User: An arginine in one of the target's loops meets both chains of this antibody Fv. The target is a Roadblock/LC7 domain-containing protein from Actinomycetota.

Target sequence: MNGSREDRMSEILRDLRADSPGVEAAVLVSSDAMPLASELGDSMDEELLSAMASSLVASGERVARDLSRGSLDQVYLRGEEGDLVVVRVNDDALLACVVNNQARMGMTLLEVNRCAARLSEII

Starting Fv: VH: QVQLQQSAAELARPGASVKMSCKASGYDFTKYIMHWVKQRPGQGLEWIGYIFPQVGFIEYNQNFKDKTTLTADKSSSTAYMQLNSLTSEDSAVYYCAREDDDGYFDYWGQGTLVTVSA VL: DIVLTQSPASLAVSLGQRATISCRASESLKYGSYDSLNWFQQTPGQPPKLLIYGASNLGSGVPARFSGSGSGTDFSLNIHPMEEDDTAMYFCQQGARDPLTFGGGTKLEIK

Folding the sequences together gives this model.
Amino acid sequence: MNGSREDRMSEILRDLRADSPGVEAAVLVSSDAMPLASELGDSMDEELLSAMASSLVASGERVARDLSRGSLDQVYLRGEEGDLVVVRVNDDALLACVVNNQARMGMTLLEVNRCAARLSEII
Amino acid sequence: QVQLQQSAAELARPGASVKMSCKASGYDFTKYIMHWVKQRPGQGLEWIGYIFPQVGFIEYNQNFKDKTTLTADKSSSTAYMQLNSLTSEDSAVYYCAREDDDGYFDYWGQGTLVTVSA
Amino acid sequence: DIVLTQSPASLAVSLGQRATISCRASESLKYGSYDSLNWFQQTPGQPPKLLIYGASNLGSGVPARFSGSGSGTDFSLNIHPMEEDDTAMYFCQQGARDPLTFGGGTKLEIK
């Protein structure tokens, strides 16, 4: 039997974390807020992260629409101890990444967006 | 072929501002990071900062945060750097450089010479 | 900020001989499993040209007489055999941590 599509998605997320050591967690989330694949750090809750990412995007879409900014492209949340980046993969999925303070953020954003592009080809 | 074409040399007075350009061709400008690097005559290289045009993300070296402003125009595939409140310490050649997929500077512009004199 | 210390500051090497330039980092340059240390060549009036990336990988179109080695904090650029066109400034550069930084440079000349 061939590997699952889920195995391919997980491999792509592992590549992201290997190429971006500041990425502590990554989760691919369906349009109905279900995790499709993940690469998590210690003590992270896959379902909770998926729900939080989906909630941020829903709020961001409302804000973007109400302020006439077009369709939401990504959400970037900067905290004192690290960041969260959520990008749209396609109409059916989101990629959420937890990023620590050690990240080169420009390179991390580049790698996250390239990861989203790879995922969009298989979802 | 990838090319980065920088604007002409600038001669300026102390206290003025200059804005230089770096026009990219031969690749998708929005999908790569564009860096700026300073080199004073006979001296080493100093990293200024970068812009990622796809998302408009900008990062500065702290030493340049109040001196420089980085922008990009996606429609013309052009990155810009503005230097403010010029002093003689700003007299240098300024390069743009593209960061490749593997995180290194694979293409450089020819440099823009800025000369600040009274 | 990560300080890169190059040595020597100046080096003269006979044609056909080996030139070795070292670069020491004040902190590890590991970024994941990758050593983010690059080497550049610069001739007068020209922009820098990439020679080596990731400590040991040859840049596109760079002759095999250039090689890089090292890991963590200690790195070397080797040129063997030394040729006329290799007279230039050489810089190491780290991409592991912002702000990106360069070594002070090494002037390489034909003896």

How should I read the trials?

Reply: All structures and effects on binding come from prediction, with no laboratory measurement. H: and L: mark the binder's heavy and light chains, numbered sequentially; unprefixed residues, like that arginine, Arg104, are the target's. Each trial is compared with the template, the best design so far.

User: L:Tyr31 rests against Pro21. Does L:Y31N strengthen binding?

Reply: No, predicted binding stays about the same. Asparagine still reaches Pro21, so that contact seems not to need a ring.

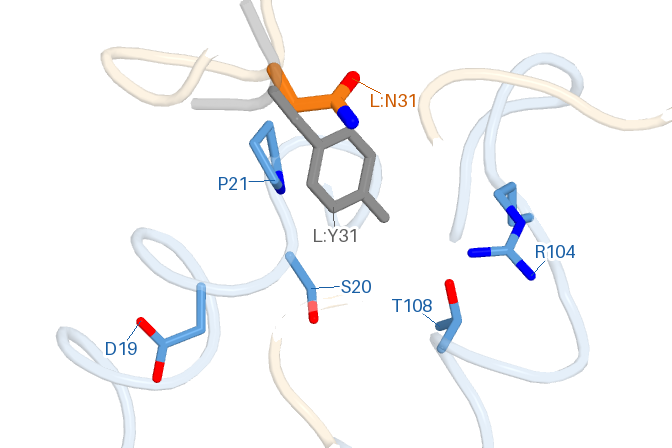
L:Y31N near Pro21, with the old side chain gray, the new one orange and target residues blue. Each close-up shows one of several predicted models, with close polar atoms joined by dashes; the discussion ignores those that don't recur across predictions.

User: H:Gln54 touches Asn113, H:Glu99 pairs with Arg104 and touches Met107, and H:Asp101 pairs with Arg114. Would H:Q54L, H:E99I and H:D101W make the binder better?

Reply: Probably not; it looks far worse, with no reliable placement on the target. Replacing both salt-bridging acids with hydrophobic residues is a plausible cause.

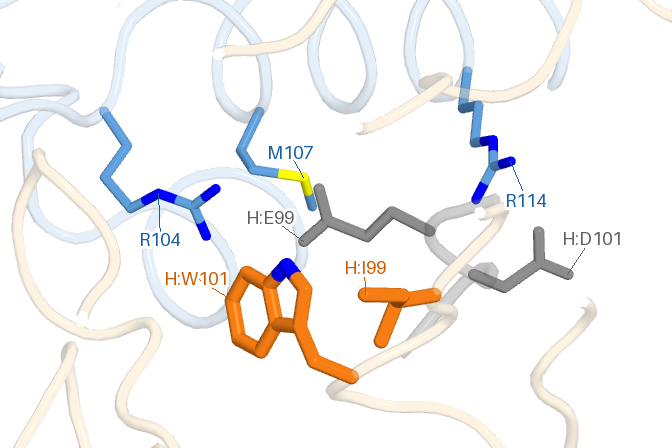
H:D101W and H:E99I, overlaid on the template's pose, with Arg104, Met107 and Arg114.

User: H:Tyr50 lies against Gly106 and hydrogen-bonds to its backbone, while L:Gly95 makes a backbone hydrogen bond to Arg104. Do H:Y50N and L:G95A strengthen the hold?

Reply: Yes, predicted binding strengthens, and this becomes the template. H:Asn50 only grazes Arg104, L:Ala95 keeps the backbone bond, and H:Glu59 takes over bonding to Gly106. Removing the ring may let the surfaces settle together, but neither mutation is isolated.

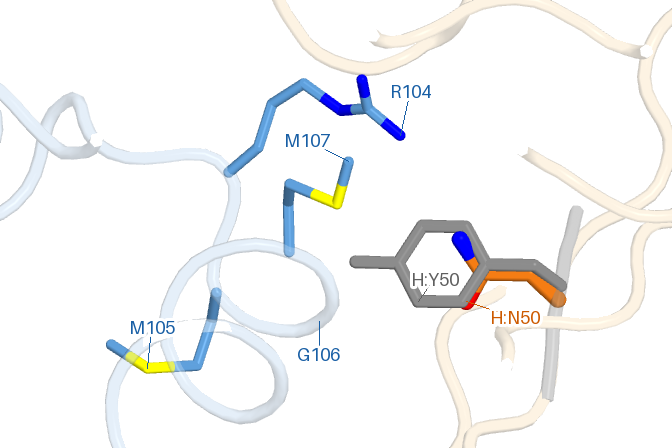
H:Y50N beside Arg104 and Gly106.

User: H:Gln54 now hydrogen-bonds to Asn113, H:Asp101 pairs with Arg114, and L:Tyr31 touches Pro21. What's the verdict on H:Q54N, H:D101L and L:Y31V?

Reply: Unfavorable: weaker predicted binding. Valine keeps the Pro21 contact, but the shorter H:Asn54 hardly reaches Asn113, and leucine lies against Leu110 and Arg114 without a salt bridge. The added hydrophobic contact apparently cannot repay the lost polar bonds.

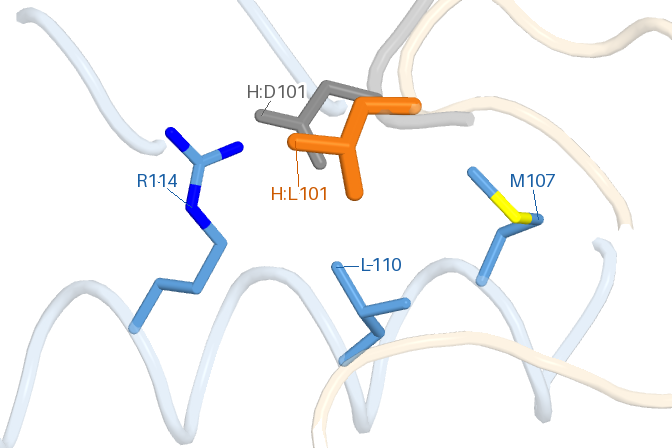
H:D101L near Leu110 and Arg114.

User: H:Glu99 bridges to Arg104 and touches Met107. How would H:E99L alone change engagement?

Reply: It is predicted to weaken engagement. Leucine only brushes Met107, and L:Leu100 loses contact with Arg104 too. The glutamate may both balance the arginine's charge and position it for the light chain.

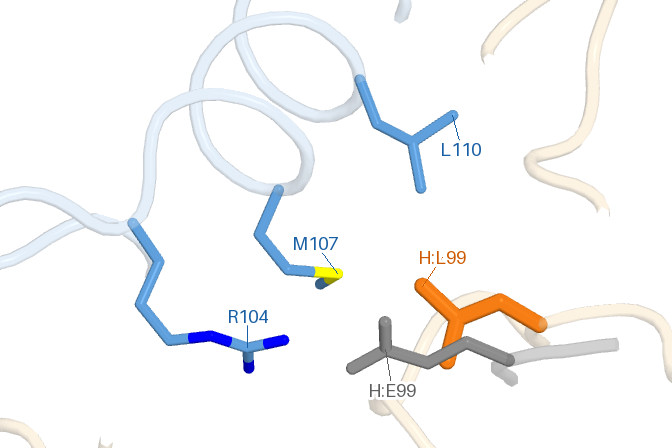
H:E99L with Arg104 and Met107.

User: H:Phe57 sits against Tyr76, Met105, Gly106 and Leu109. Does H:F57Y strengthen binding?

Reply: Yes, binding is predicted to strengthen, making this the template. The ring still covers Met105, Gly106 and Leu109, and tyrosine adds a hydrogen bond to Arg78. That may outweigh losing the Tyr76 contact and the H:Glu59 bond to Gly106.

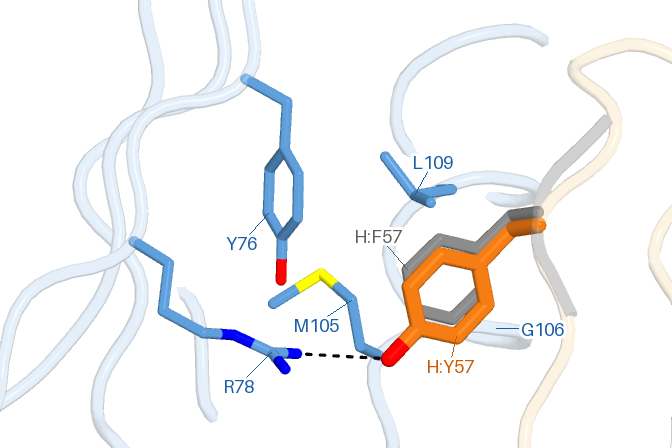
H:F57Y among Tyr76, Arg78, Met105, Gly106 and Leu109.

User: H:Glu99 holds Arg104 and touches Met107, while L:Ala96 grazes Arg104. Would H:E99Y with L:A96G make the binder better?

Reply: Probably not; it looks far worse, and no dependable complex emerges. A bulky neutral ring in place of the acid is the likelier cause, though glycine could also loosen the light-chain loop.

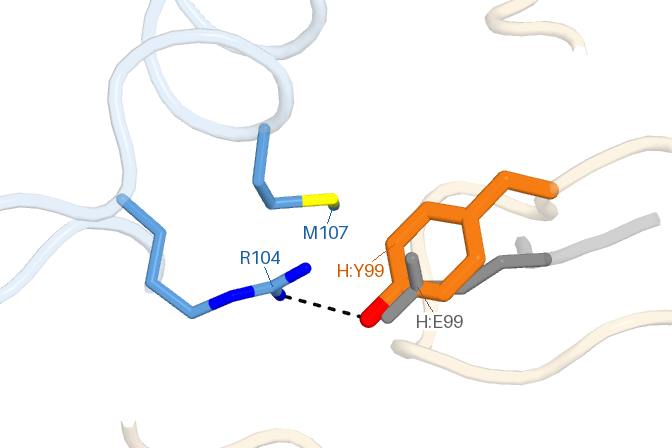
H:E99Y with Arg104 and Met107.

User: H:Asn50 skims Arg104, and H:Phe105 has no lasting target contact. Do H:N50G and H:F105L strengthen the hold?

Reply: No, predicted binding stays roughly where it was, so the template stands. Neither new residue consistently meets the target, and the asparagine's slight contact seems dispensable.

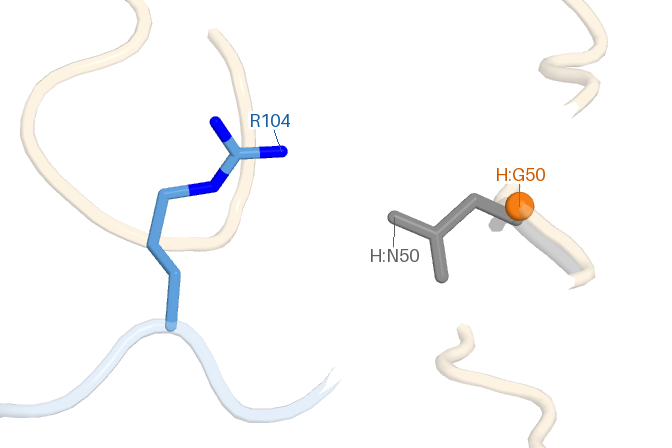
H:N50G near Arg104.

User: H:Tyr57 bonds to Arg78 and covers Met105, Gly106 and Leu109. What's the verdict on H:Y57N?

Reply: Unfavorable: binding is expected to weaken. Asparagine retains only Leu109, although H:Glu59 regains its Gly106 bond. A small polar group seems unable to span this patch.

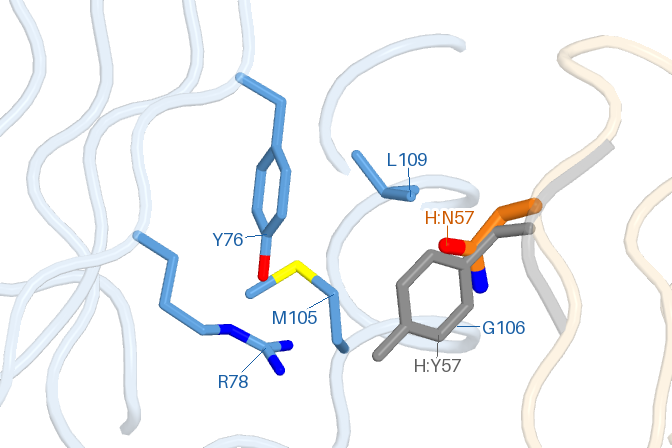
H:Y57N with Arg78, Met105, Gly106 and Leu109.

User: H:Tyr32 grazes Leu110 and Arg114, H:Tyr57 bonds to Arg78, and H:Asp101 pairs with Arg114. How would H:Y32H, H:Y57F and H:D101K change engagement?

Reply: They weaken predicted engagement. Histidine grazes the same residues, phenylalanine keeps the ring contacts without the Arg78 bond, and H:Glu59 again bonds to Gly106. Lysine only brushes Met107 and Glu111. Undoing the favorable H:F57Y probably costs something, as may placing a positive charge near Arg114.

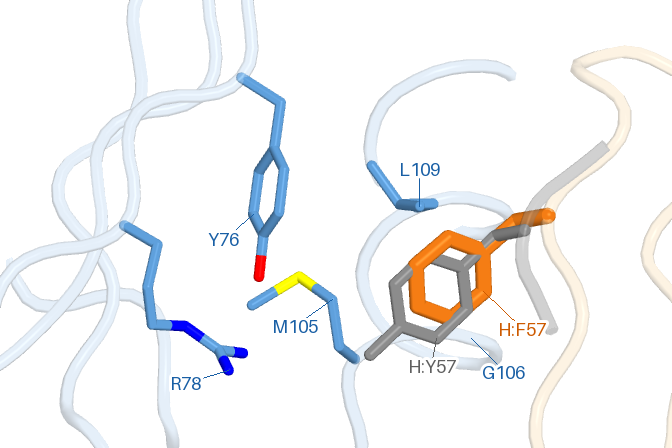
H:Y57F with Arg78, Met105, Gly106 and Leu109.

User: H:Glu99 meets Arg104 and Met107, and L:Tyr31 meets Pro21. Do H:E99W and L:Y31N strengthen binding?

Reply: No, predicted binding gets far weaker, with no trustworthy pose. L:Y31N was neutral on the starting design, so suspicion falls on tryptophan, which removes the charge and may crowd Arg104.

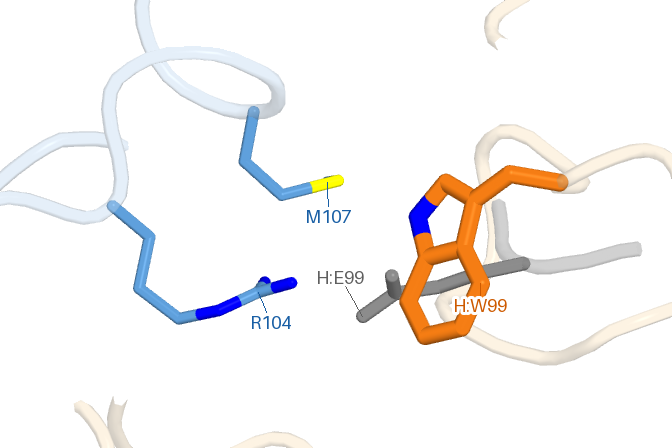
H:E99W with Arg104 and Met107.

User: H:Tyr57 spans Arg78, Met105, Gly106 and Leu109, L:Asp98 forms a salt bridge with Arg104, and L:Leu100 leans on that arginine. Would H:Y57L, L:D98T and L:L100H make the binder better?

Reply: Probably not; it looks far worse, and the binder cannot be placed with confidence. The ring patch and the surroundings of Arg104 change together, so either or both could be responsible.

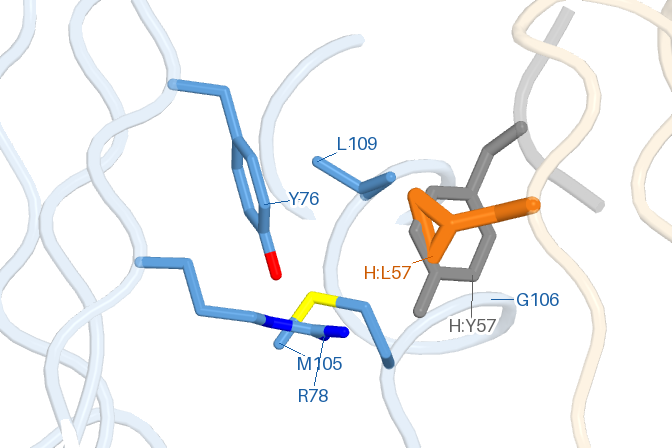
H:Y57L with Arg78, Met105, Gly106 and Leu109.

User: H:Phe52 lies on Leu109 and Leu110, H:Asp101 pairs with Arg114, and L:Ala96 skims Arg104. Do H:F52V, H:D101S and L:A96V strengthen the hold?

Reply: No, predicted binding is about level, and the template stays. H:Val52 meets Gly106 instead, H:Ile33 loses its Gly106 contact, and L:Val96 still skims Arg104. Serine touches Leu110 and hydrogen-bonds to Arg114, while neighboring H:Asp102 takes up the salt bridge, which may explain the tolerance.

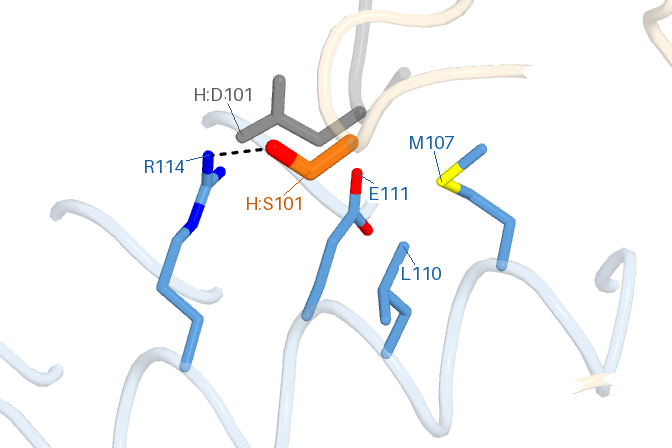
H:D101S near Leu110 and Arg114.

User: H:Asn50 grazes Arg104, while L:Leu29 and L:Lys30 make no persistent target contact. What's the verdict on H:N50G, L:L29V and L:K30A?

Reply: Favorable: stronger predicted binding, and all three are kept. None steadily touches the target, but L:Tyr31 now lies against Glu111 and hydrogen-bonds to it. H:N50G was part of a neutral pair earlier, so the light-chain mutations may be repositioning their loop, though they are not tested separately.

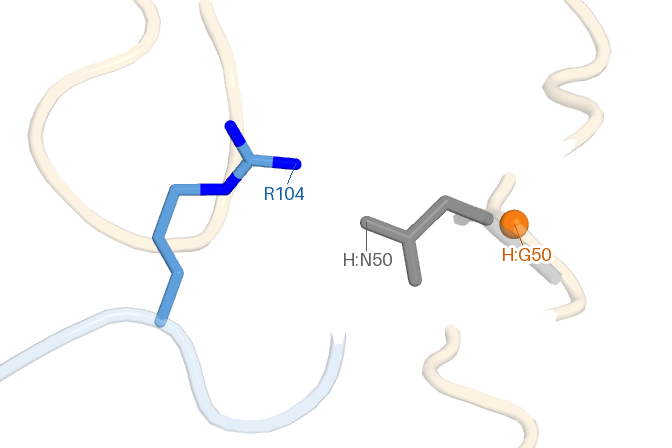
H:N50G near Arg104.

User: Which design is best overall?

Reply: That last one, predicted to be far better than the start. It carries H:Y50G, H:F57Y, L:L29V, L:K30A and L:G95A.

Final Fv: VH: QVQLQQSAAELARPGASVKMSCKASGYDFTKYIMHWVKQRPGQGLEWIGGIFPQVGYIEYNQNFKDKTTLTADKSSSTAYMQLNSLTSEDSAVYYCAREDDDGYFDYWGQGTLVTVSA VL: DIVLTQSPASLAVSLGQRATISCRASESVAYGSYDSLNWFQQTPGQPPKLLIYGASNLGSGVPARFSGSGSGTDFSLNIHPMEEDDTAMYFCQQAARDPLTFGGGTKLEIK

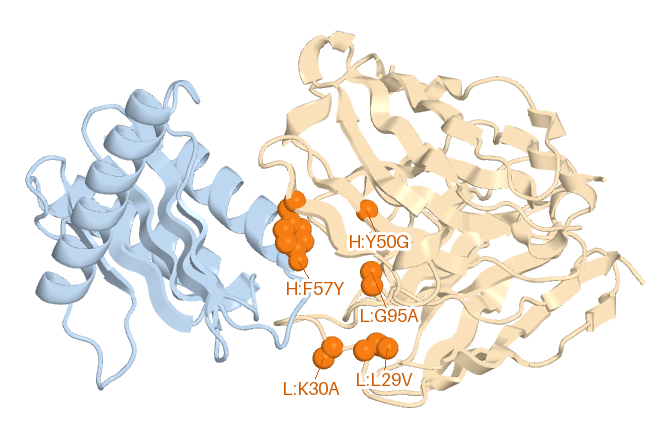
The final complex, with the target pale blue, the binder pale orange and side chains that differ from the start as orange spheres.

User: What does this target want from a binder?

Reply: The predictions favor surrounding Arg104 with acids at H:99 and L:98, leucine at L:100 and a backbone hydrogen bond from L:95. The case for H:Glu99 is clearest, since every design replacing it fares worse. Arg114 also seems to want an acid, normally H:Asp101, though H:Asp102 may stand in.

Over Met105, Gly106 and Leu109, the predictions favor an aromatic ring at H:57, preferably tyrosine, although its Arg78 bond is absent from the final model. H:Ile33 and H:Phe52 supply further hydrophobic contact around Leu110, H:Gln54 has the length to bond with Asn113, and L:Tyr31 reaches Pro21, Met107 and Glu111. A small residue suits H:50.

The predictions argue against hydrophobic or bulky residues at H:99, hydrophobic or positive ones at H:101, and removing the ring at H:57, though only H:E99L and H:Y57N show such costs in isolation.